# Nanobody substitutions against an MmcQ/YjbR family DNA-binding protein

This site on an MmcQ/YjbR family DNA-binding protein mixes charged and nonpolar chemistry. Aspartates, glutamates and an arginine lie among prolines, valines and aromatic rings, spread over strands, loops and helices. A binder has to cover the nonpolar surface while compensating any charged group that it takes out of water.

Target sequence: MTPDDVAAHAESLAGVKRKGTEARPAWYVRDRLVVRLDDPNTLVVRVPLERREALVARHPETFGVPPRMEAHHKVEAYLDVADARAVREAIDLAWQMQRH

Starting nanobody sequence: EVQLVESGGGLVQPGGSLRLSCAASGFTISSYFMSWVRQAPGKGLEWIGRIKRSGYTDYNPSLKSLVTISRDNSKNTLYLQMNSLRAEDTATYYCAKQRSYGYPSSGPEYMAYWGQGTTVTVSS

Co-folded model of the target and the binder:
Amino acid sequence: MTPDDVAAHAESLAGVKRKGTEARPAWYVRDRLVVRLDDPNTLVVRVPLERREALVARHPETFGVPPRMEAHHKVEAYLDVADARAVREAIDLAWQMQRH
Amino acid sequence: EVQLVESGGGLVQPGGSLRLSCAASGFTISSYFMSWVRQAPGKGLEWIGRIKRSGYTDYNPSLKSLVTISRDNSKNTLYLQMNSLRAEDTATYYCAKQRSYGYPSSGPEYMAYWGQGTTVTVSS
């Protein structure tokens, strides 16, 4: 999965706007973060804590939760090994959470 | 066989600097996320930071100004540079290998492969 694939999916969602820099793009709805690219291989997605554990358990190669994120509504995704459908699902969950 | 051997610990004065090393064998460090973690006496594990497969680093925000993580791929060795050390930085320092893919859920995702640790004591 590539950064361009992420951009295409995020920008297909209603009300999503690209912000940040070319090197570190981020996508917002209603001024709330949906997904950002921390580096060319690492996404941060605003997934509710209630949904995060199941997402990681079903896709343990795609997602991770570093200690600094444990208490936050966030999950990392690693594009070099990602299941692209799982990443799109996580972005959709983030969009649903953040748009309302 | 995966092995991680930390070294470079010892006694250091407050305000001093120290570089810790983690010599890895049985795997290539650039193929994995590698982390530094510490445990102060009587306390839980504290994540210091990591170097990702890409070479990008990130850090515990409370320690970011004091530490730098690097690696030397030709020596298969991970480093932790620590500056402006204080008494509260007294701990056993561990390096840890991540799996080849993402972390499990919360908790010490580093359990699979840890070094023995190296002890840093900051005291006058």
């Amino acid at each position: 999965m590539t950064p361009d694939d992420v951009a295409a999916h995020a920008e297909s969602l209603a009300g999503v706007k690209r912000k940040g820099t070319e090197a570190r793009p981020a996508w917002y709805v209603r001024d709330r973060l949906v997904v950002r690219l921390d580096d060319p291989n690492t996404l941060v997605v605003r997934v509710p804590l209630e949904r995060r554990e199941a997402l990681v358990a079903r896709h343990p190669e795609t997602f991770g939760v570093p200690p600094r994120m444990e208490a936050h509504h966030k999950v990392e995704a690693y594009l070099d090994v990602a299941d692209a459908r799982a990443v799109r699902e996580a972005i959709d969950l983030a969009w649903q959470m953040q748009r309302h | 066989e995966v092995q991680l051997v930390e070294s470079g610990g010892g006694l250091v004065q407050p305000g001093g600097s120290l570089r810790l090393s983690c010599a890895a064998s049985g795997f290539t460090i650039s193929s994995y996320f590698m982390s530094w973690v510490r445990q102060a006496p009587g306390k839980g594990l504290e994540w210091i930071g990591r170097i990702k497969r890409s070479g990008y680093t990130d850090y515990n925000p409370s320690l970011k100004s004091l530490v730098t993580i690097s690696r030397d791929n030709s020596k298969n060795t991970l480093y932790l540079q620590m500056n402006s050390l204080r008494a509260e930085d007294t701990a056993t320092y561990y390096c840890a290998k991540q799996r080849s893919y993402g972390y499990p859920s919360s908790g010490p995702e580093y359990m699979a492969y840890w070094g023995q640790g190296t002890t840093v004591t900051v005291s006058s």

Every structure and outcome here is computed, and none has been measured. Numbering is sequential along each chain and follows no antibody scheme. Each mutant is made from, and compared with, the incumbent, the best design up to that point. All substitutions are in the binder.

Mutant 1. The substitution is S to L at position 54 in CDR2, where the serine only grazes target D39. Predicted affinity is higher, and the mutant becomes the incumbent. L54 rests against target N41 and D80, and binder Y56 also gains contact with N41. The longer side chain probably fills space that serine leaves open, since even polar residues offer surface for packing.

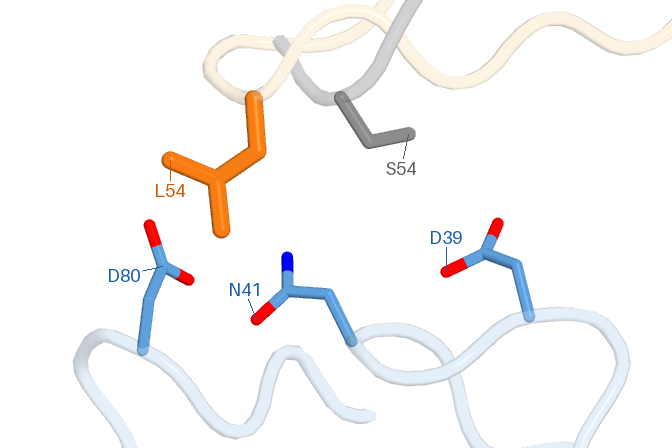
S to L at position 54 beside target D39, N41 and D80, with the old side chain gray, the new one orange and target residues blue. These views use one predicted model apiece and draw its polar contacts as dashes; only those that persist from model to model count as bonds in the text.

Mutant 2. Q to E at position 98 changes a CDR3 residue that has no lasting contact with the target. The calculation favors the substitution, and it is carried forward. E98 also stays off the target, but a backbone hydrogen bond appears between binder G102 and target P60. The benefit may be indirect, with the glutamate influencing how CDR3 sits.

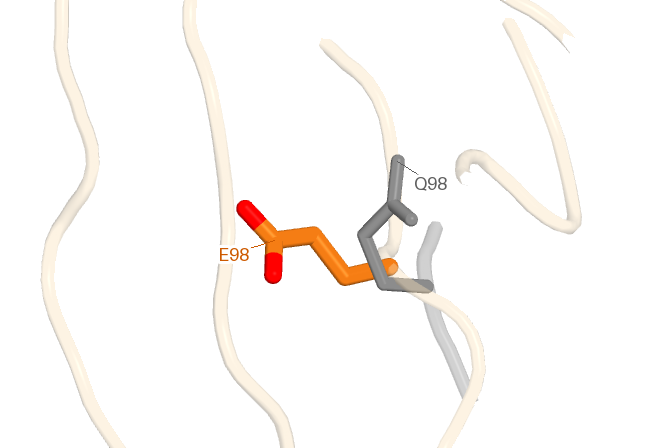
Q to E at position 98, with no target residue near enough to be drawn.

Mutant 3. This mutant combines P to L at position 104 with S to T at position 106, both in CDR3. The proline has no consistent target contact, and the serine just brushes target E70. Predicted affinity is far lower, so the incumbent stands. No reliable bound arrangement emerges, leaving no new contacts to interpret. Losing proline's rigidity while adding a branched side chain nearby may disturb the loop.

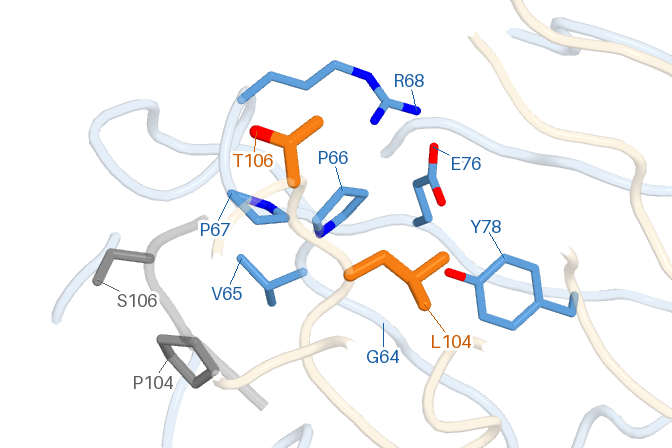
P to L at position 104 and S to T at position 106, overlaid on the earlier design's pose near target V65, P66, P67 and R68.

Mutant 4. Y to N at position 32 in CDR1 comes with Y to K at position 101 in CDR3. Y32 does not engage the target, while Y101 lies against target P60. The pair is favored by the calculation, and both substitutions are kept. K101 still touches P60 and adds a salt bridge to target E61, whereas N32 makes no steady contact. Elsewhere, binder W47 and R50 meet target P67, and binder N60 meets target R68. That arginine loses both its proximity to binder R50 and its salt bridge with binder D58, and binder Y110 leaves target P66. Lysine plausibly suits a proline next to a glutamate, offering a hydrocarbon stem and a positive tip, but its effect cannot be separated from that of N32.

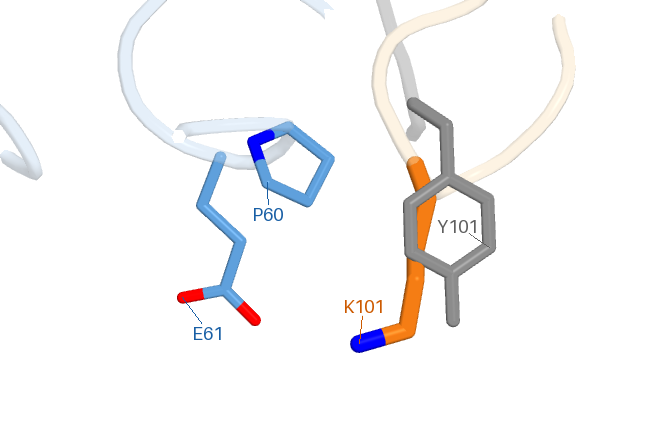
Y to K at position 101, with target P60 and E61.

Mutant 5. The substitutions are Y to F at position 56 in CDR2 and S to G at position 105 in CDR3. Y56 covers target D39, P40 and N41, and S105 lightly touches target V65 and E70. The calculation strongly disfavors the mutant, and neither substitution is kept. The binder cannot be placed with confidence. The missing tyrosine hydroxyl, the added flexibility of glycine, or both could be responsible.

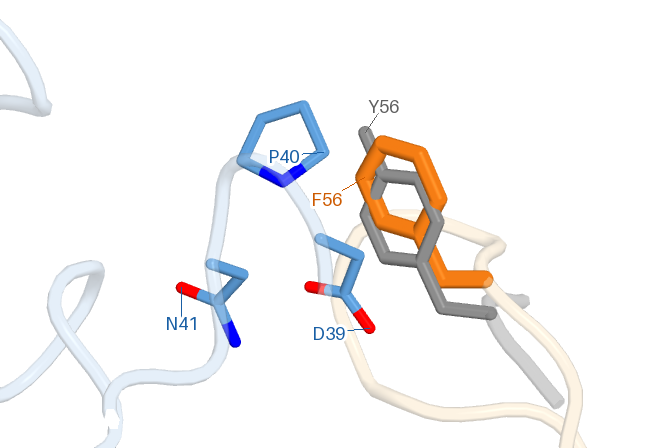
Y to F at position 56, with target D39, P40 and N41.

Mutant 6. In CDR3, G to S at position 102 is paired with S to D at position 106. G102 shares a backbone hydrogen bond with target P60, and S106 now hydrogen-bonds to target E70. Predicted affinity is much lower, and the incumbent is unchanged. There is no dependable model of the complex. Repulsion between the new aspartate and target E70 is a reasonable guess, although S102 may contribute.

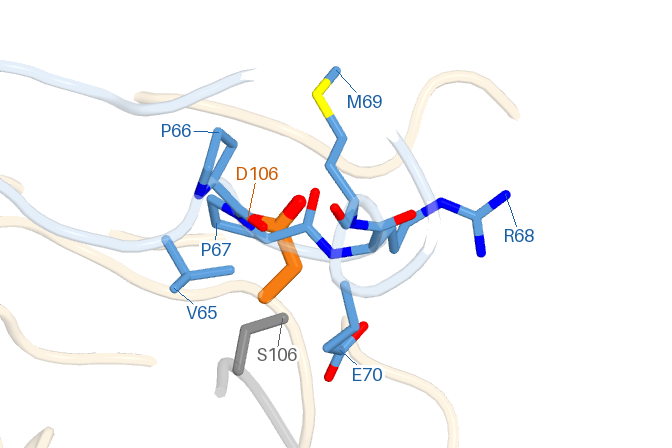
S to D at position 106, overlaid on the earlier design's pose beside target residues V65 through E70.

Mutant 7. F to Y at position 33 adds a hydroxyl to the CDR1 ring that sits against target Y78. This mutant is heavily disfavored by the calculation and is set aside. Its position on the target is uncertain. Because the hydroxyl is the only difference, the ring may occupy a snug space with no room or hydrogen-bond partner for a polar tip.

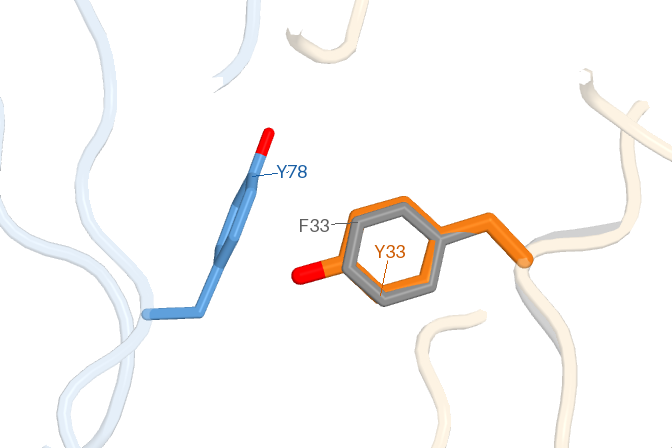
F to Y at position 33, overlaid on the earlier design's pose next to target Y78.

Mutant 8. P to L at position 104 is now made alone, in an incumbent whose proline touches target E53. Predicted affinity is lower, and proline stays. L104 reaches target V56 and V65 as well as E53. Binder D58 regains its salt bridge to target R68 and binder Y110 settles on target P66 and P67, while binder W47, R50 and N60 lose packing at target P67 and R68. Proline's restraint on the loop may be worth more than leucine's wider reach. The loss is milder than in mutant 3, which hints that T106 is also costly there, though the backgrounds differ.

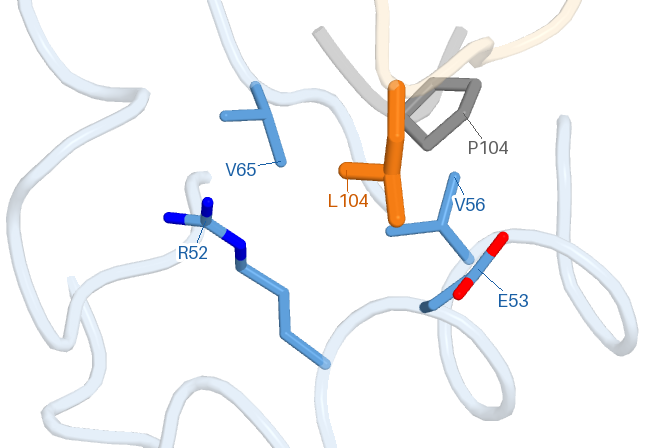
P to L at position 104, with target R52, E53, V56 and V65.

Mutant 9. K to H at position 52 replaces a CDR2 lysine that forms a salt bridge with target D39 and a hydrogen bond with target T42. The calculation disfavors it by a wide margin, so K52 remains. No trustworthy bound structure results. Histidine is shorter and mostly uncharged at neutral pH, so it probably cannot reproduce the lysine's interactions.

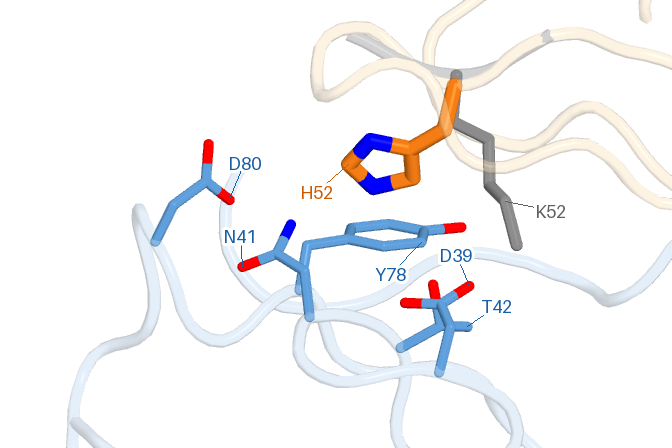
K to H at position 52, overlaid on the earlier design's pose among target D39, N41, T42, Y78 and D80.

Mutant 10. L to I at position 54 accompanies K to Y at position 101. L54 contacts target N41 and D80, while K101 touches target P60 and pairs with target E61. Predicted affinity is far lower, and the incumbent holds. I54 keeps N41 but loses D80, and Y101 keeps P60 without the salt bridge. Contacts around target P67 and R68 largely revert to their state before mutant 4, with binder R50 again near the like charge of R68. Both isoleucine's different branching and the lost charge at position 101 could matter.

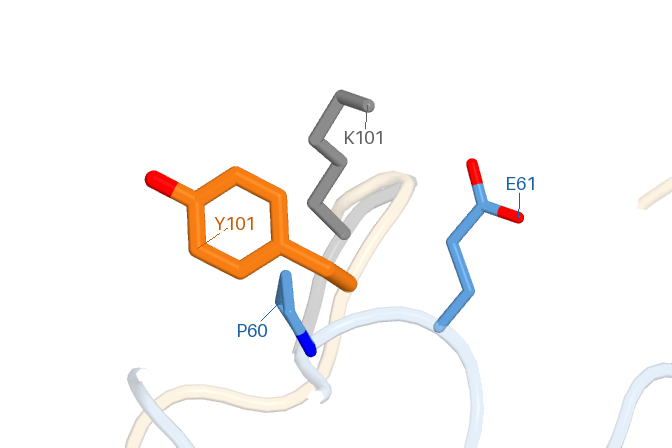
K to Y at position 101, with target P60 and E61.

Mutant 11. The CDR3 substitutions are S to I at position 105 and M to Y at position 111. S105 makes only glancing contact with target V65 and E70, and M111 has no regular partner on the target. Predicted affinity is higher, making this the new incumbent. Neither new side chain holds a target contact. Binder Y110 gains packing against target P66 and P67, while binder W47 and R50 leave P67 and binder N60 leaves target R68. The pair may reshape the loop in a way that seats Y110, but the contacts do not show which substitution matters.

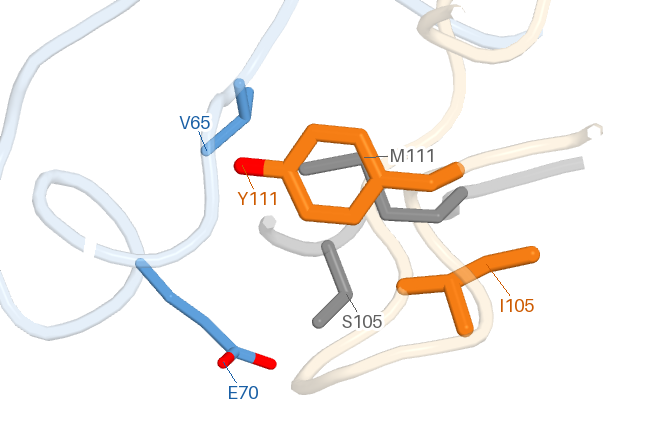
S to I at position 105 and M to Y at position 111, with target V65 and E70.

Mutant 12. F to V at position 33 is combined with S to H at position 106. F33 leans on target Y78, and S106 both touches and hydrogen-bonds to target E70. The calculation strongly disfavors the pair, and it is dropped. V33 has no steady target contact. H106 meets target P67 and has a backbone hydrogen bond with E70. Binder W47 and R50 gain contact with target P67 and P66 respectively, and binder Y110 trades P66 for a hydrogen bond to the backbone of target V65. Lost aromatic packing on Y78 is a likely cost, although the bulky histidine may share the blame.

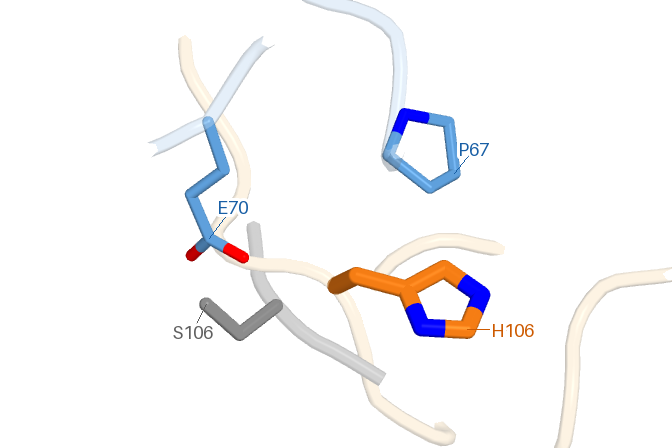
S to H at position 106, with target P67 and E70.

Mutant 13. This mutant carries Y to I at position 56 and S to R at position 100. Y56 spans target D39, P40 and N41, while S100 in CDR3 has no stable contact. Predicted affinity is much lower, and neither substitution is adopted. R100 forms a salt bridge with target E61 and a hydrogen bond to its backbone, but I56 retains only D39. Losing the broad ring may outweigh anything the arginine adds.

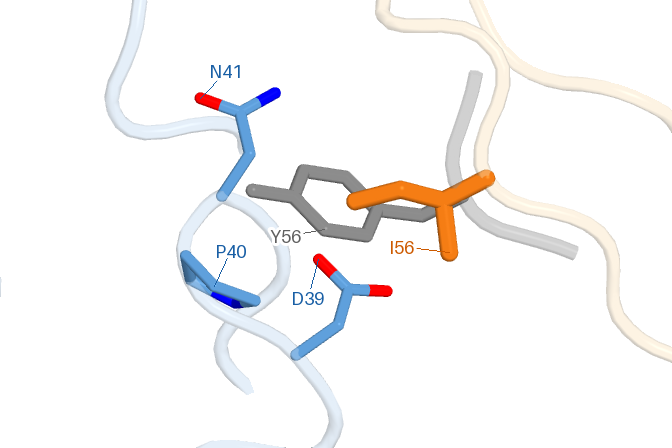
Y to I at position 56, with target D39, P40 and N41.

Mutant 14. Y to N at position 56 comes with Y to A at position 110 in CDR3. Y56 lies across target D39, P40 and N41, and Y110 across target P66 and P67. The mutant is sharply disfavored by the calculation, so both tyrosines stay. N56 touches only D39, and A110 scarcely reaches P67. Aromatic rings pack well against proline, and removing that packing in both places probably explains the result, in unknown proportions.

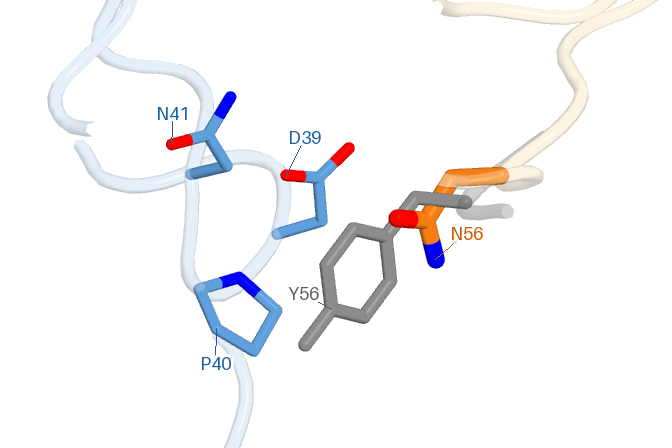
Y to N at position 56, with target D39, P40 and N41.

Mutant 15. R to I at position 50 replaces a CDR2 arginine that forms a salt bridge with target E76 but also lies near the positive target R68. Predicted affinity is far lower, and R50 is retained. I50 makes no persistent target contact, and the backbone hydrogen bond between binder G102 and target P60 disappears. Pairing with E76 appears to be worth more than relief from the neighboring like charge.

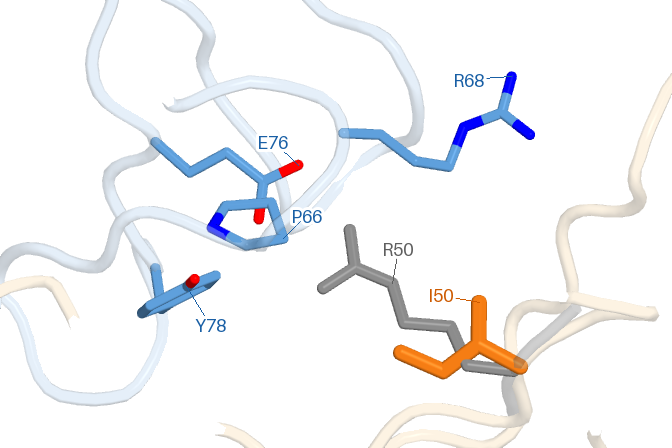
R to I at position 50, with target P66, R68, E76 and Y78.

Mutant 16. G to E at position 102 is paired with S to G at position 106. G102 has its backbone hydrogen bond to target P60, and S106 touches and hydrogen-bonds to target E70. Predicted affinity is about the same, and the incumbent stays. E102 has no steady contact, but binder G106 and P104 form backbone hydrogen bonds with target V65. Binder K101 regains a salt bridge to target E61, and binder I105 meets target E53. The loop seems to exchange one set of contacts for another of similar value.

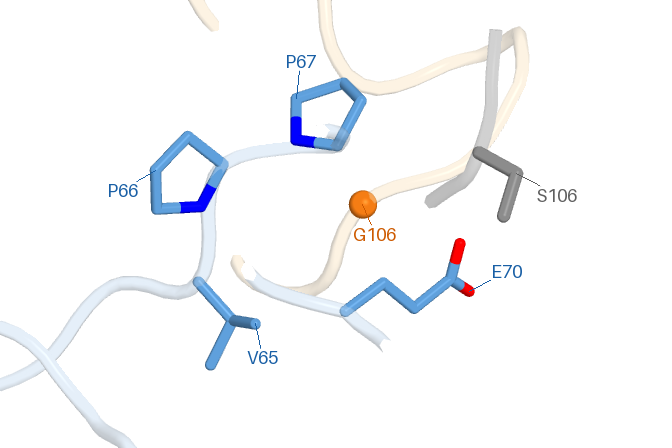
S to G at position 106, with target V65, P66, P67 and E70.

Mutant 17. G to F at position 102 puts a large ring on the residue whose backbone bonds to that of target P60. The calculation has essentially no preference, so glycine is kept. F102 loses the hydrogen bond and finds no lasting contact in its place. This suggests that the bond is dispensable and that the position has room for a side chain.

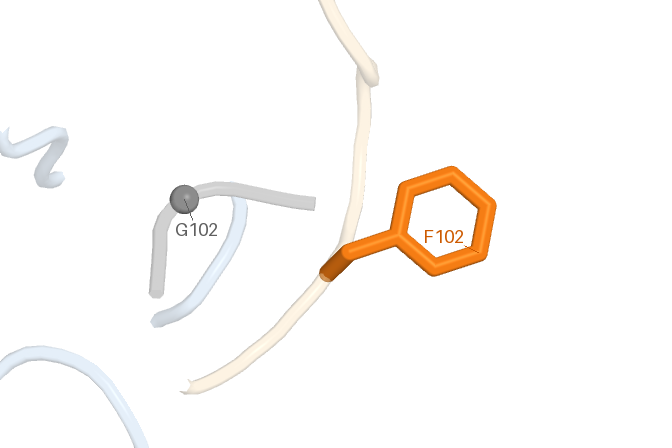
G to F at position 102, with the old binder overlaid on the new pose and no target residue near enough to be drawn.

The best design overall is mutant 11. It carries Y to N at position 32, S to L at position 54, Q to E at position 98, Y to K at position 101, S to I at position 105 and M to Y at position 111. Its predicted affinity is far higher than that of the starting design, and its interface is modelled with confidence.

Final nanobody sequence: EVQLVESGGGLVQPGGSLRLSCAASGFTISSNFMSWVRQAPGKGLEWIGRIKRLGYTDYNPSLKSLVTISRDNSKNTLYLQMNSLRAEDTATYYCAKERSKGYPISGPEYYAYWGQGTTVTVSS

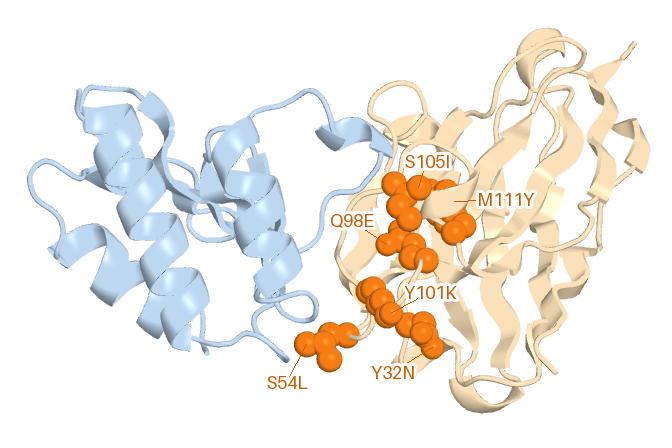
The whole final complex, with the target pale blue, the binder pale orange and the side chains that differ from the start as orange spheres.

The predictions favor a binder that meets this target's carboxylates with long, positive CDR2 side chains: R50 with target E76, K52 with target D39 and R53 with target D80. Single substitutions support the first two, while R53 is untested. Binder D58 supplies the opposite charge for target R68, which also rests against framework W47.

Around these charges, the predictions favor closely fitted packing: phenylalanine at binder position 33 against target Y78, leucine at 54 against target N41 and D80, tyrosine at 56 across target D39 to N41, and tyrosine at 110 over target P66 and P67. The evidence for positions 56 and 110 comes only from paired substitutions. In CDR3, E98, P104 and the I105 and Y111 pair are favored without steady contacts in the final model, perhaps through loop shape. K101 is favored together with N32, although its salt bridge comes and goes.

The calculations argue against removing the positive charge at binder position 50 or 52, adding a hydroxyl at 33, or putting leucine at 104. Every mutant that replaces Y56 is strongly disfavored, as is every one with threonine, aspartate or histidine at 106, where serine or possibly glycine looks safer. Position 102 accepts a large side chain with no predicted gain, and extra contacts elsewhere do not by themselves mean higher predicted affinity.